Researcher: A phenylalanine on a strand of the target, a transglycosylase, lies among the nonpolar side chains facing our 65-residue minibinder.

The target reads: MKVTCNDGCKREFLVGEVKTKNVKADIEKTYFICPRCGKEYTVLLTDSKIRQEQQRLKELEKEQIALREKIVKDMSLLSQSLEGQMIG

The starting binder reads: MHFSSKLSVKGLRLLLAAEQLMKNGIARKSPEEIVKLIEEYAKIADKSDDFNKVRFELMLKIIQG

Modelled complex:
Amino acid sequence: MKVTCNDGCKREFLVGEVKTKNVKADIEKTYFICPRCGKEYTVLLTDSKIRQEQQRLKELEKEQIALREKIVKDMSLLSQSLEGQMIG
Amino acid sequence: MHFSSKLSVKGLRLLLAAEQLMKNGIARKSPEEIVKLIEEYAKIADKSDDFNKVRFELMLKIIQG
């Protein structure tokens, strides 16, 4: 993809790979570079707290999926149980 | 996503941020919805002097169902 280096050399460049580096303490910077002038364009910053929050979210999503499966299983078991009682 | 060749560098920063949210399983919008949001917020970012606020607002939209 081509973009103009608006904050640097004002020339067009092809965006290469997105890179990550540690910039300070536990802070990681995700960025890309204009290959013509070296201007760095920040995409995101993360720190250990943010990465831990992301990991906690992944765990909660697994729990939600498991609960959705259990609800459907329990509904199926209830329906199966009541078919013998001629409710439907 | 299919729109990327017409984005400003600010629009590209927003696109790549959205892609990071999607890769980390944080996004709650579909890819099609995210493309529309990026197109809208890229225009806002191009007129704004506070890119961090625009990016933050976009990211909040993407993670909300």
């Amino acid at each position: 993809m081509k973009v103009t280096c608006n904050d640097g050399c004002k020339r067009e460049f092809l965006v290469g790979e997105v890179k990550t580096k540690n910039v300070k303490a536990d802070i990681e910077k995700t960025y890309f570079i204009c290959p013509r002038c070296g201007k760095e364009y920040t995409v995101l910053l993360t720190d250990s707290k943010i990465r831990q929050e992301q990991q906690r979210l992944k765990e909660l999503e697994k729990e939600q999926i498991a609960l959705r499966e259990k609800i459907v299983k329990d509904m199926s078991l209830l329906s199966q149980s009541l078919e013998g009682q001629m409710i439907g | 996503m299919h729109f990327s060749s017409k984005l400003s560098v600010k629009g590209l920063r927003l696109l790549l941020a959205a892609e990071q949210l999607m890769k980390n399983g944080i996004a709650r919008k579909s890819p099609e919805e995210i493309v529309k949001l990026i197109e809208e917020y890229a225009k806002i970012a191009d007129k704004s002097d506070d890119f961090n606020k625009v990016r933050f607002e976009l990211m909040l939209k993407i993670i909300q169902g």

How do they meet?

Modeller: All structures and outcomes here are computed predictions, not measurements. The binder's first helix sets Val9, Leu12, Arg13 and Leu16 around that target residue, Phe32. Further along, binder Ala17, Gln20 and Met59 meet target Leu44, and binder Ile26 reaches a target helix. Each step alters the template, meaning the best binder so far.

Researcher: Would p.Val9Leu + p.Ile26Tyr make a stronger or a weaker candidate?

Modeller: Weaker, the prediction suggests. In the template, Val9 nestles among target Val3, Asn6, Phe32 and Tyr41, while loop residue Ile26 rests on target Gln54 and Leu57. The variant cannot be placed reliably, and either larger side chain could be responsible.

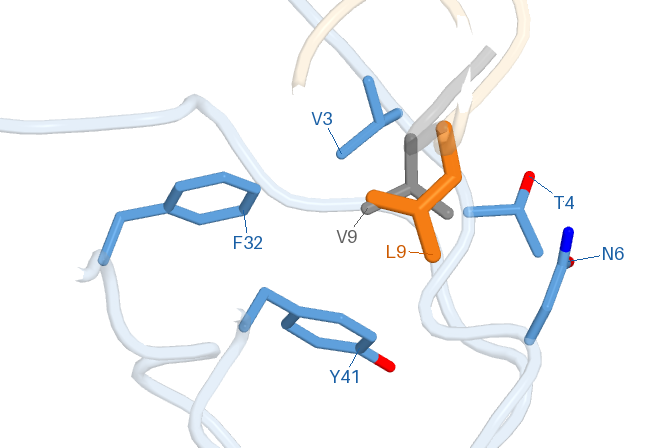
Binder p.Val9Leu, with the old side chain gray and the new one orange, beside target Val3, Asn6, Phe32 and Tyr41 in blue. Dashes in these pictures mark polar contacts in a single prediction; the text follows the consensus of the predictions, so the two can differ.

Researcher: After p.Ser5Ile + p.Ala17Val, does the binder attach better?

Modeller: No, it is predicted to attach about as before, so the template stays. Loop position 5 has no lasting target contact with either side chain. Position 17 shifts from target Leu44 to Val43, and binder Met59 loses Leu44, so the added bulk seems only to rearrange the packing.

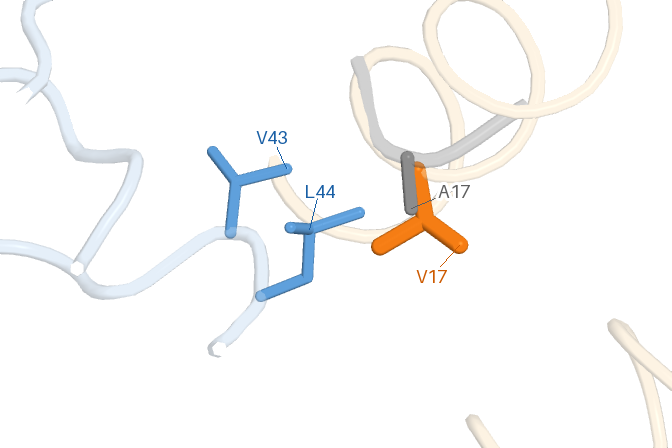
Binder p.Ala17Val beside target Val43 and Leu44.

Researcher: Does p.Arg13Val + p.Ala17Lys retain, exceed or fall short of the template's binding?

Modeller: It falls short in the prediction. Binder Arg13 lies against target Phe32 and Tyr41 and hydrogen-bonds to the Thr42 backbone. A valine side chain cannot make that bond, and lysine brings charge near target Leu44, but without a dependable pose the cause stays open.

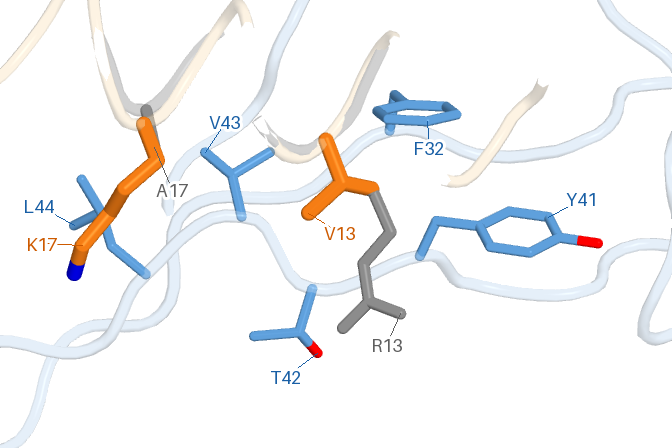
Binder p.Arg13Val + p.Ala17Lys near target Phe32, Tyr41, Thr42 and Leu44.

Researcher: Up, down or flat: binding after p.Arg13Tyr + p.Arg55Trp?

Modeller: Far down, as modelled. The template's Arg13 and, from the third helix, Arg55 hydrogen-bond to the backbone of target Thr42 and Val43, respectively. Bulky rings may fit this strand less readily than flexible arginines, though the variant yields no trustworthy structure to check.

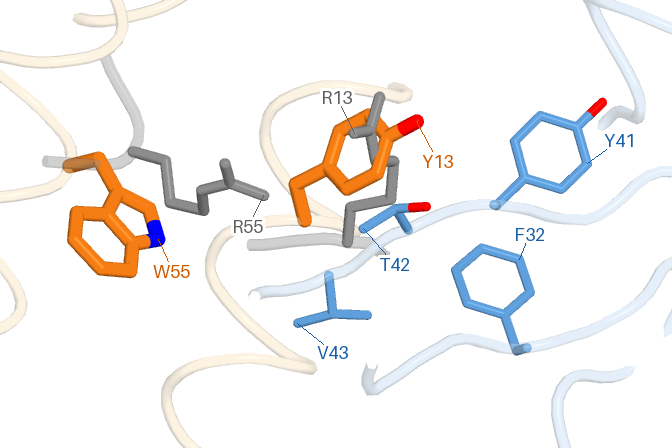
Binder p.Arg13Tyr + p.Arg55Trp near target Phe32, Tyr41, Thr42 and Val43.

Researcher: Is p.Ser8Val a stronger or a weaker candidate?

Modeller: Much weaker by prediction, with no settled placement. Binder Ser8, in the loop before the first helix, only grazes target Val3, so contacts do not explain this. Serine often caps the start of a helix, a role valine could not fill.

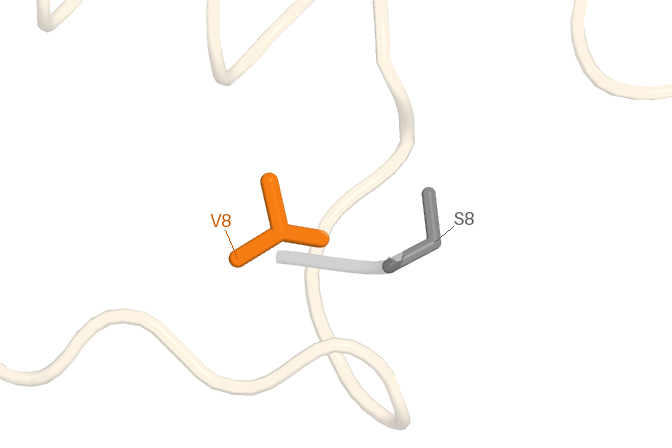
Binder p.Ser8Val laid onto the template's pose, with no target residue close enough to draw.

Researcher: Does the binder attach better with p.Val9Leu alone?

Modeller: No, its expected attachment is about the same, and Val9 stays. Leucine keeps target Val3, Asn6, Phe32 and Tyr41. Binder Arg28 gains a salt bridge to target Glu61, while binder Leu12 loses target Phe32. Since leucine is tolerated, its earlier setback probably involves binder Tyr26, alone or in combination.

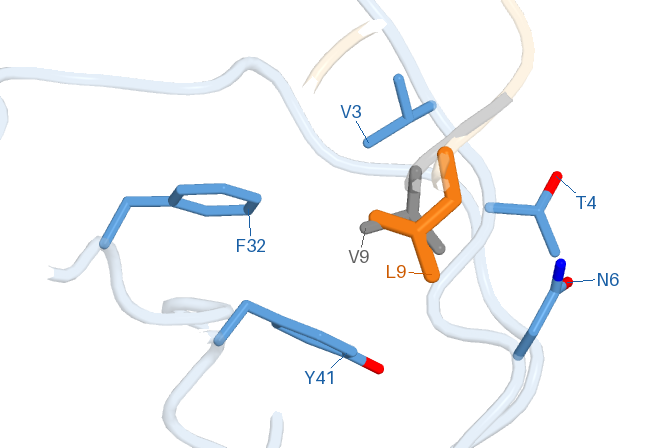
Binder p.Val9Leu among target Val3, Asn6, Phe32 and Tyr41.

Researcher: Does p.Ser8Tyr + p.Val9Ser match, exceed or fall short of the template?

Modeller: Its computed binding falls far short, and no clear pose emerges. Serine at binder position 9 would offer little nonpolar surface to target Val3 and Phe32. However, replacing binder Ser8 can be costly by itself, so the blame cannot be divided.

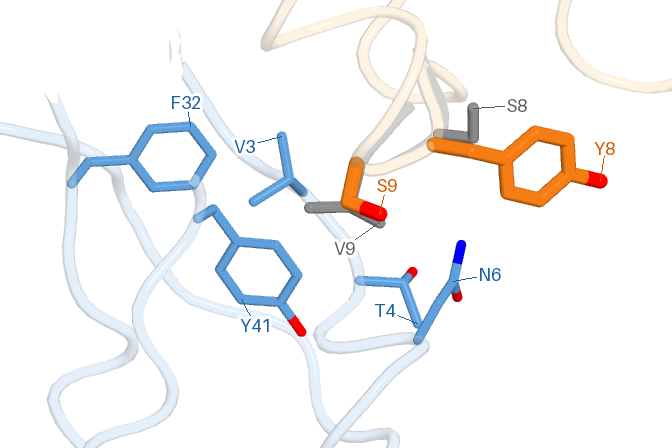
Binder p.Ser8Tyr + p.Val9Ser near target Val3, Asn6, Phe32 and Tyr41.

Researcher: Is binding up, down or flat after p.Val9Phe?

Modeller: Down, in the prediction, with the binder's position uncertain. The niche formed by target Val3, Asn6, Phe32 and Tyr41 accepts valine or leucine, so a rigid aromatic ring is plausibly too large or awkwardly shaped.

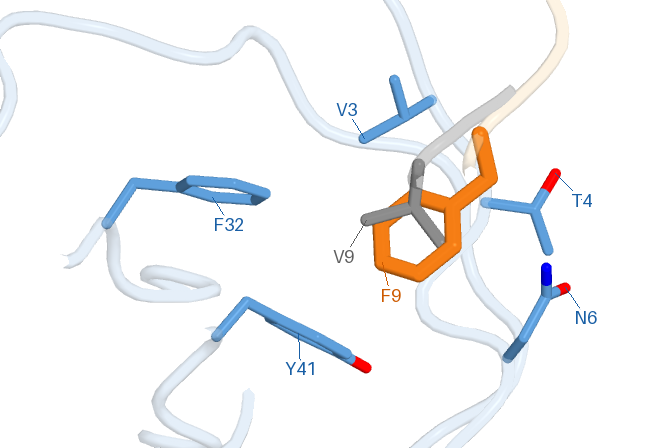
Binder p.Val9Phe among target Val3, Asn6, Phe32 and Tyr41.

Researcher: Would p.Ser5Glu + p.Arg13Ser be stronger or weaker?

Modeller: Neither; it is modelled as equivalent and is not kept. Binder position 5 still finds no steady partner. Ser13 preserves the hydrogen bond to the target Thr42 backbone but gives up Phe32 and Tyr41, which suggests that arginine's length and charge are dispensable here.

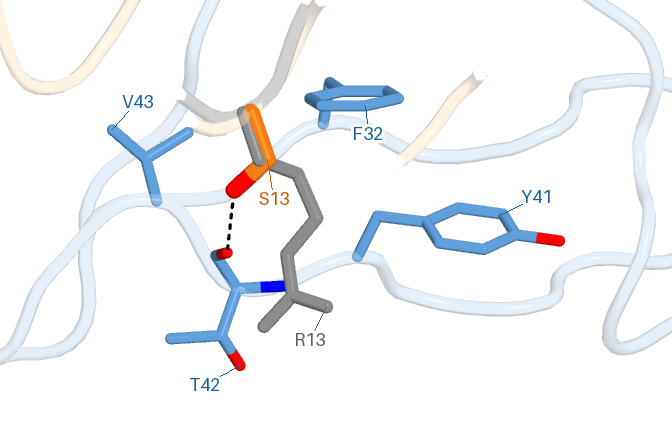
Binder p.Arg13Ser beside target Phe32, Tyr41 and Thr42.

Researcher: After p.Gln20Tyr, does the binder attach better than before?

Modeller: Yes, far better by prediction, and this becomes the template. Gln20, on the first helix, leans on target Leu44. Tyrosine keeps that contact and also packs against and hydrogen-bonds to target Gln54. Its ring and hydroxyl seem suited to bridging a nonpolar strand residue and a polar helix residue. The gain comes even though binder Ala17 and Met59 lose their packing against target Leu44, and binder Leu12 loses target Met1.

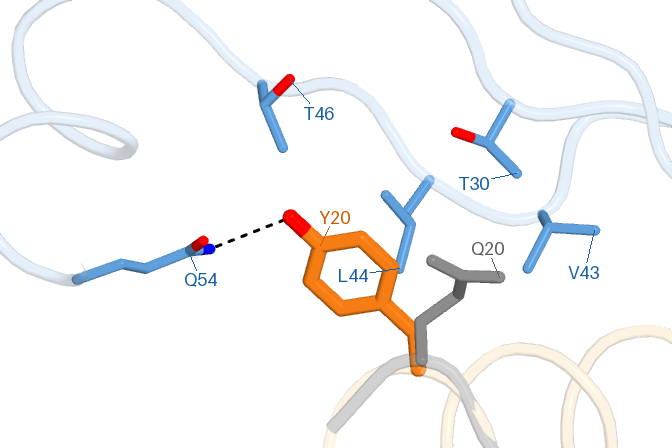
Binder p.Gln20Tyr beside target Leu44, Thr46 and Gln54.

Researcher: Does p.Leu12Tyr + p.Arg55Ala retain, exceed or fall short of this template's binding?

Modeller: It is predicted to fall short. Binder position 12 keeps target Val3 and Val15 but trades Phe32 for Met1, which binder Leu7 loses. Alanine cannot reproduce Arg55's hydrogen bond to the target Val43 backbone. Either substitution could account for the drop.

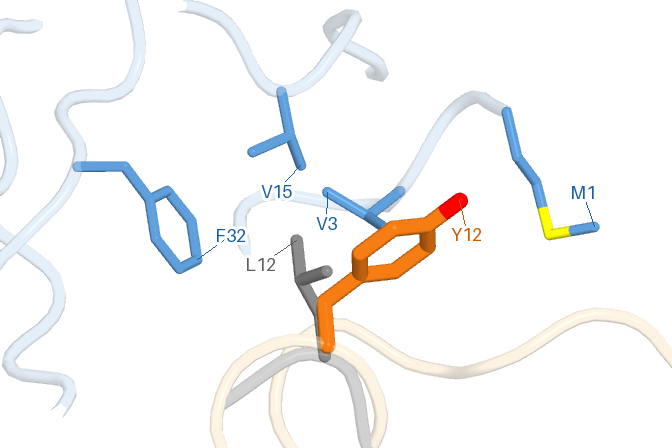
Binder p.Leu12Tyr among target Met1, Val3, Val15 and Phe32.

Researcher: Up, down or flat with p.Ala17Lys + p.Ile26Val?

Modeller: Flat, as computed, so neither is kept. Lysine lies against target Leu44, which alanine now only brushes, while the shorter Val26 leaves target Gln54 and just skims Leu57. Binder Val9 loses target Val3, and binder Arg55 loses its backbone bond. The new packing may offset these losses.

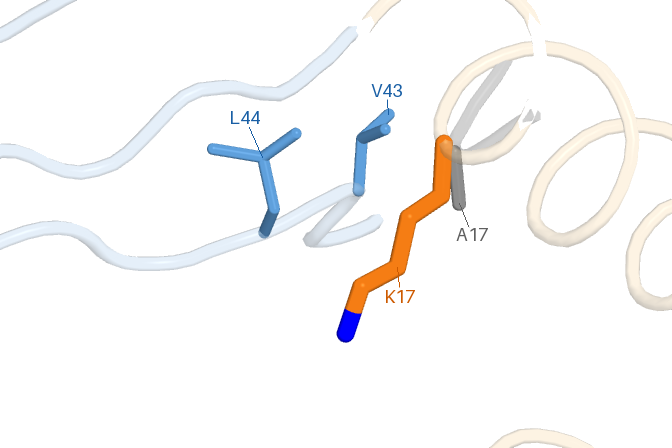
Binder p.Ala17Lys beside target Val43 and Leu44.

Researcher: Would p.Leu12Ile + p.Leu16Tyr be a stronger or a weaker candidate?

Modeller: Stronger, the prediction indicates, and both join Tyr20 in the template. Binder Tyr16 keeps leucine's contacts with target Val18, Phe32 and Val43, adds Val15, and hydrogen-bonds to the Gly16 backbone. Binder Ile12 adds target Met1 to Val3, Val15 and Phe32. Meanwhile, binder Val9 exchanges target Asn6 and Phe32 for Phe13. Tyrosine plausibly suits a nonpolar patch bordered by exposed backbone, but the credit belongs to the pair.

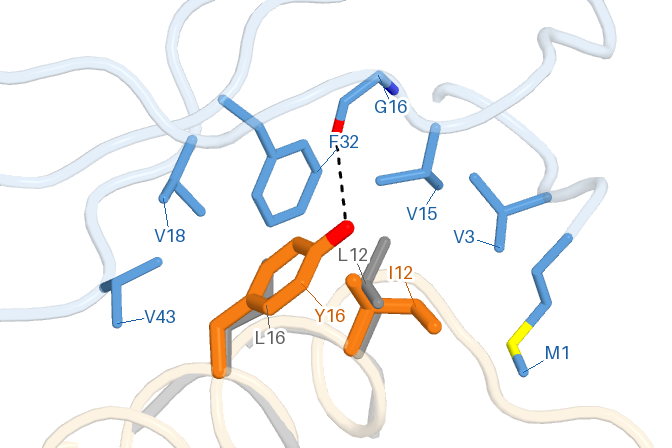
Binder p.Leu12Ile + p.Leu16Tyr near target Met1, Val15, Gly16, Val18 and Phe32.

Researcher: Does p.Ile12Val + p.Arg13Ile make it attach better?

Modeller: Yes, modelled attachment improves, and both are carried forward. Val12 releases target Val3 but holds Met1, Val15 and Phe32. Ile13 covers target Phe32 and Tyr41 without arginine's bond to the Thr42 backbone, which binder Arg55 now supplies. Binder Val9 also returns from target Phe13 to Phe32, and binder Leu15 gains target Met1. Together, the compact nonpolar side chains may seat the helix better.

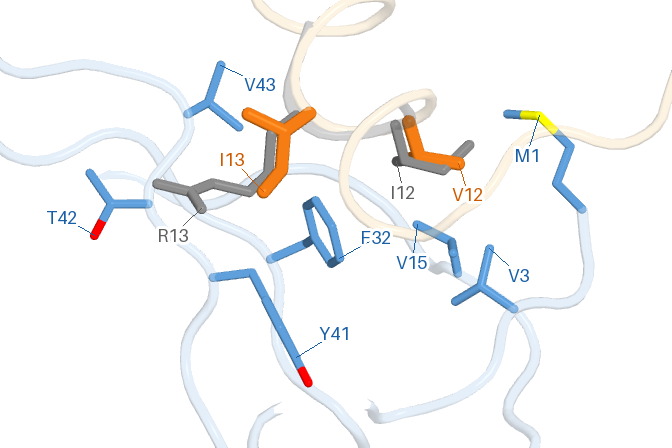
Binder p.Ile12Val + p.Arg13Ile near target Met1, Val15, Phe32, Tyr41 and Thr42.

Researcher: Does p.Tyr16Pro + p.Ile26Leu retain, exceed or fall short of that binding?

Modeller: It is expected to fall far short, with no credible docking. Proline removes the ring covering target Val15, Val18, Phe32 and Val43, along with the bond to Gly16, and it tends to disrupt helices. That is a likely cause, although the change to binder Ile26, beside target Gln54, may contribute.

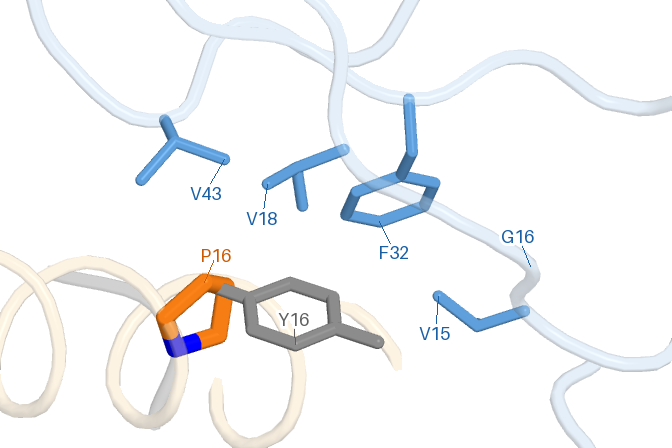
Binder p.Tyr16Pro near target Val15, Gly16, Val18, Phe32 and Val43.

Researcher: Up, down or flat after p.Ala17Asp + p.Asn24Gln?

Modeller: Sharply down in the prediction, and the pose is unresolved. Both sit on the first helix, Ala17 grazing target Val43 and Leu44, and Asn24 grazing target Gln54 and Lys58. Such light contacts explain little. Aspartate may hold its charge too near the nonpolar strand, where the longer lysine can point it away, but neither substitution is isolated.

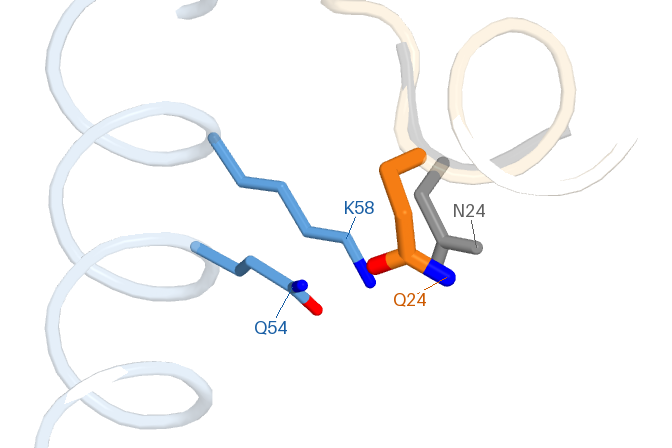
Binder p.Asn24Gln laid onto the template's pose, near target Gln54 and Lys58.

Researcher: Is p.Leu7Ile + p.Arg55Ala stronger or weaker?

Modeller: Weaker, as modelled. In the binder's loop, Leu7 skims target Met1, Lys2 and Val3, whereas isoleucine settles against Met1. Ala55 forfeits the backbone bonds to target Thr42 and Val43, and binder Val9 loses target Phe32. Both variants carrying Ala55 decline, which hints that the arginine matters, though each has another substitution.

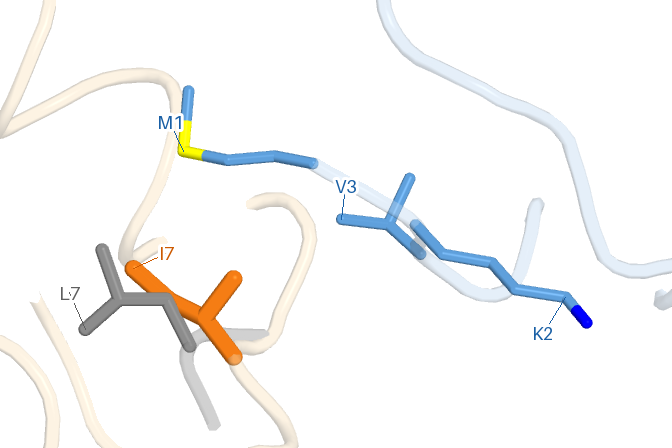
Binder p.Leu7Ile beside target Met1, Lys2 and Val3.

Researcher: With p.Lys6His + p.Val9Trp, does it attach better?

Modeller: No, it is predicted to attach far less well. Binder loop residue Lys6 rests on target Lys2 and forms a salt bridge with Glu12; histidine does neither. Trp9 keeps target Val3, Asn6 and Tyr41 and reaches Asp7, but leaves Phe32. Binder Tyr16 also loses its bond to target Gly16. Lost charge pairing and an oversized ring could both contribute.

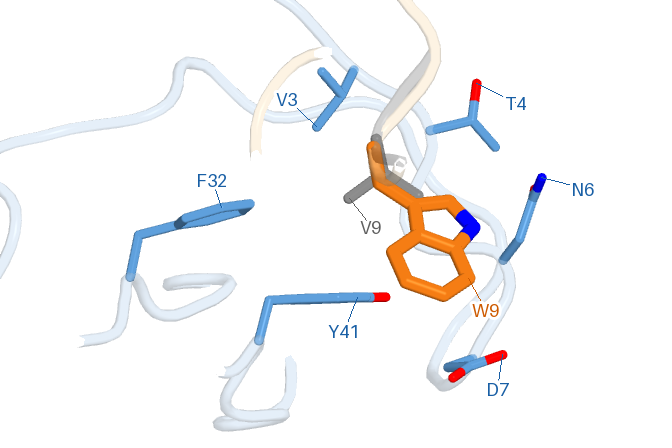
Binder p.Val9Trp among target Val3, Asn6, Asp7, Phe32 and Tyr41.

Researcher: Does p.Ile13Met retain, exceed or fall short of the template's binding?

Modeller: It retains it, by prediction, so Ile13 stays. Methionine likewise covers target Phe32 and Tyr41. Binder Tyr20 gains target Thr46, and target Lys58 gains packing from binder Ile26 and a hydrogen bond from the binder's Asn24 backbone. Binder Tyr16 loses its bond to target Gly16, perhaps cancelling those gains.

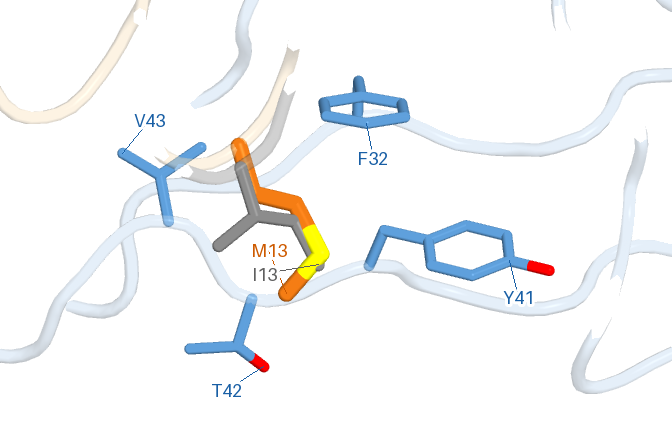
Binder p.Ile13Met beside target Phe32 and Tyr41.

Researcher: Which design is best overall?

Modeller: The one carrying p.Leu12Val + p.Arg13Ile + p.Leu16Tyr + p.Gln20Tyr. It is predicted to bind far better than the start, with a confidently modelled interface.

Its sequence reads: MHFSSKLSVKGVILLYAAEYLMKNGIARKSPEEIVKLIEEYAKIADKSDDFNKVRFELMLKIIQG

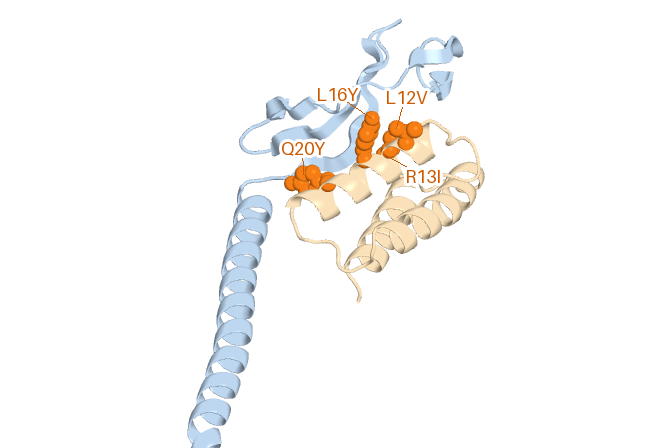
The whole final complex, with the target pale blue, the binder pale orange and the side chains that differ from the start as orange spheres.

Researcher: So what does this target want from a binder?

Modeller: The predictions favor a helix with compact nonpolar side chains around target Phe32: binder Val9, Val12 and Ile13, with leucine tolerated at 9 and methionine at 13. They favor tyrosines where packing and hydrogen bonding can combine, most clearly binder Tyr20 across target Leu44 and Gln54, and probably binder Tyr16 beside target Gly16. Around this core, they support keeping binder Arg55 for the target strand's backbone, Lys6 for target Glu12, Leu15 for target Met1 and Ile26 for target Gln54.

They disfavor an aromatic ring at binder position 9 and valine in place of Ser8. On the less certain evidence of paired substitutions, they also disfavor proline at 16, aspartate at 17, tyrosine at 26 and the loss of Arg55.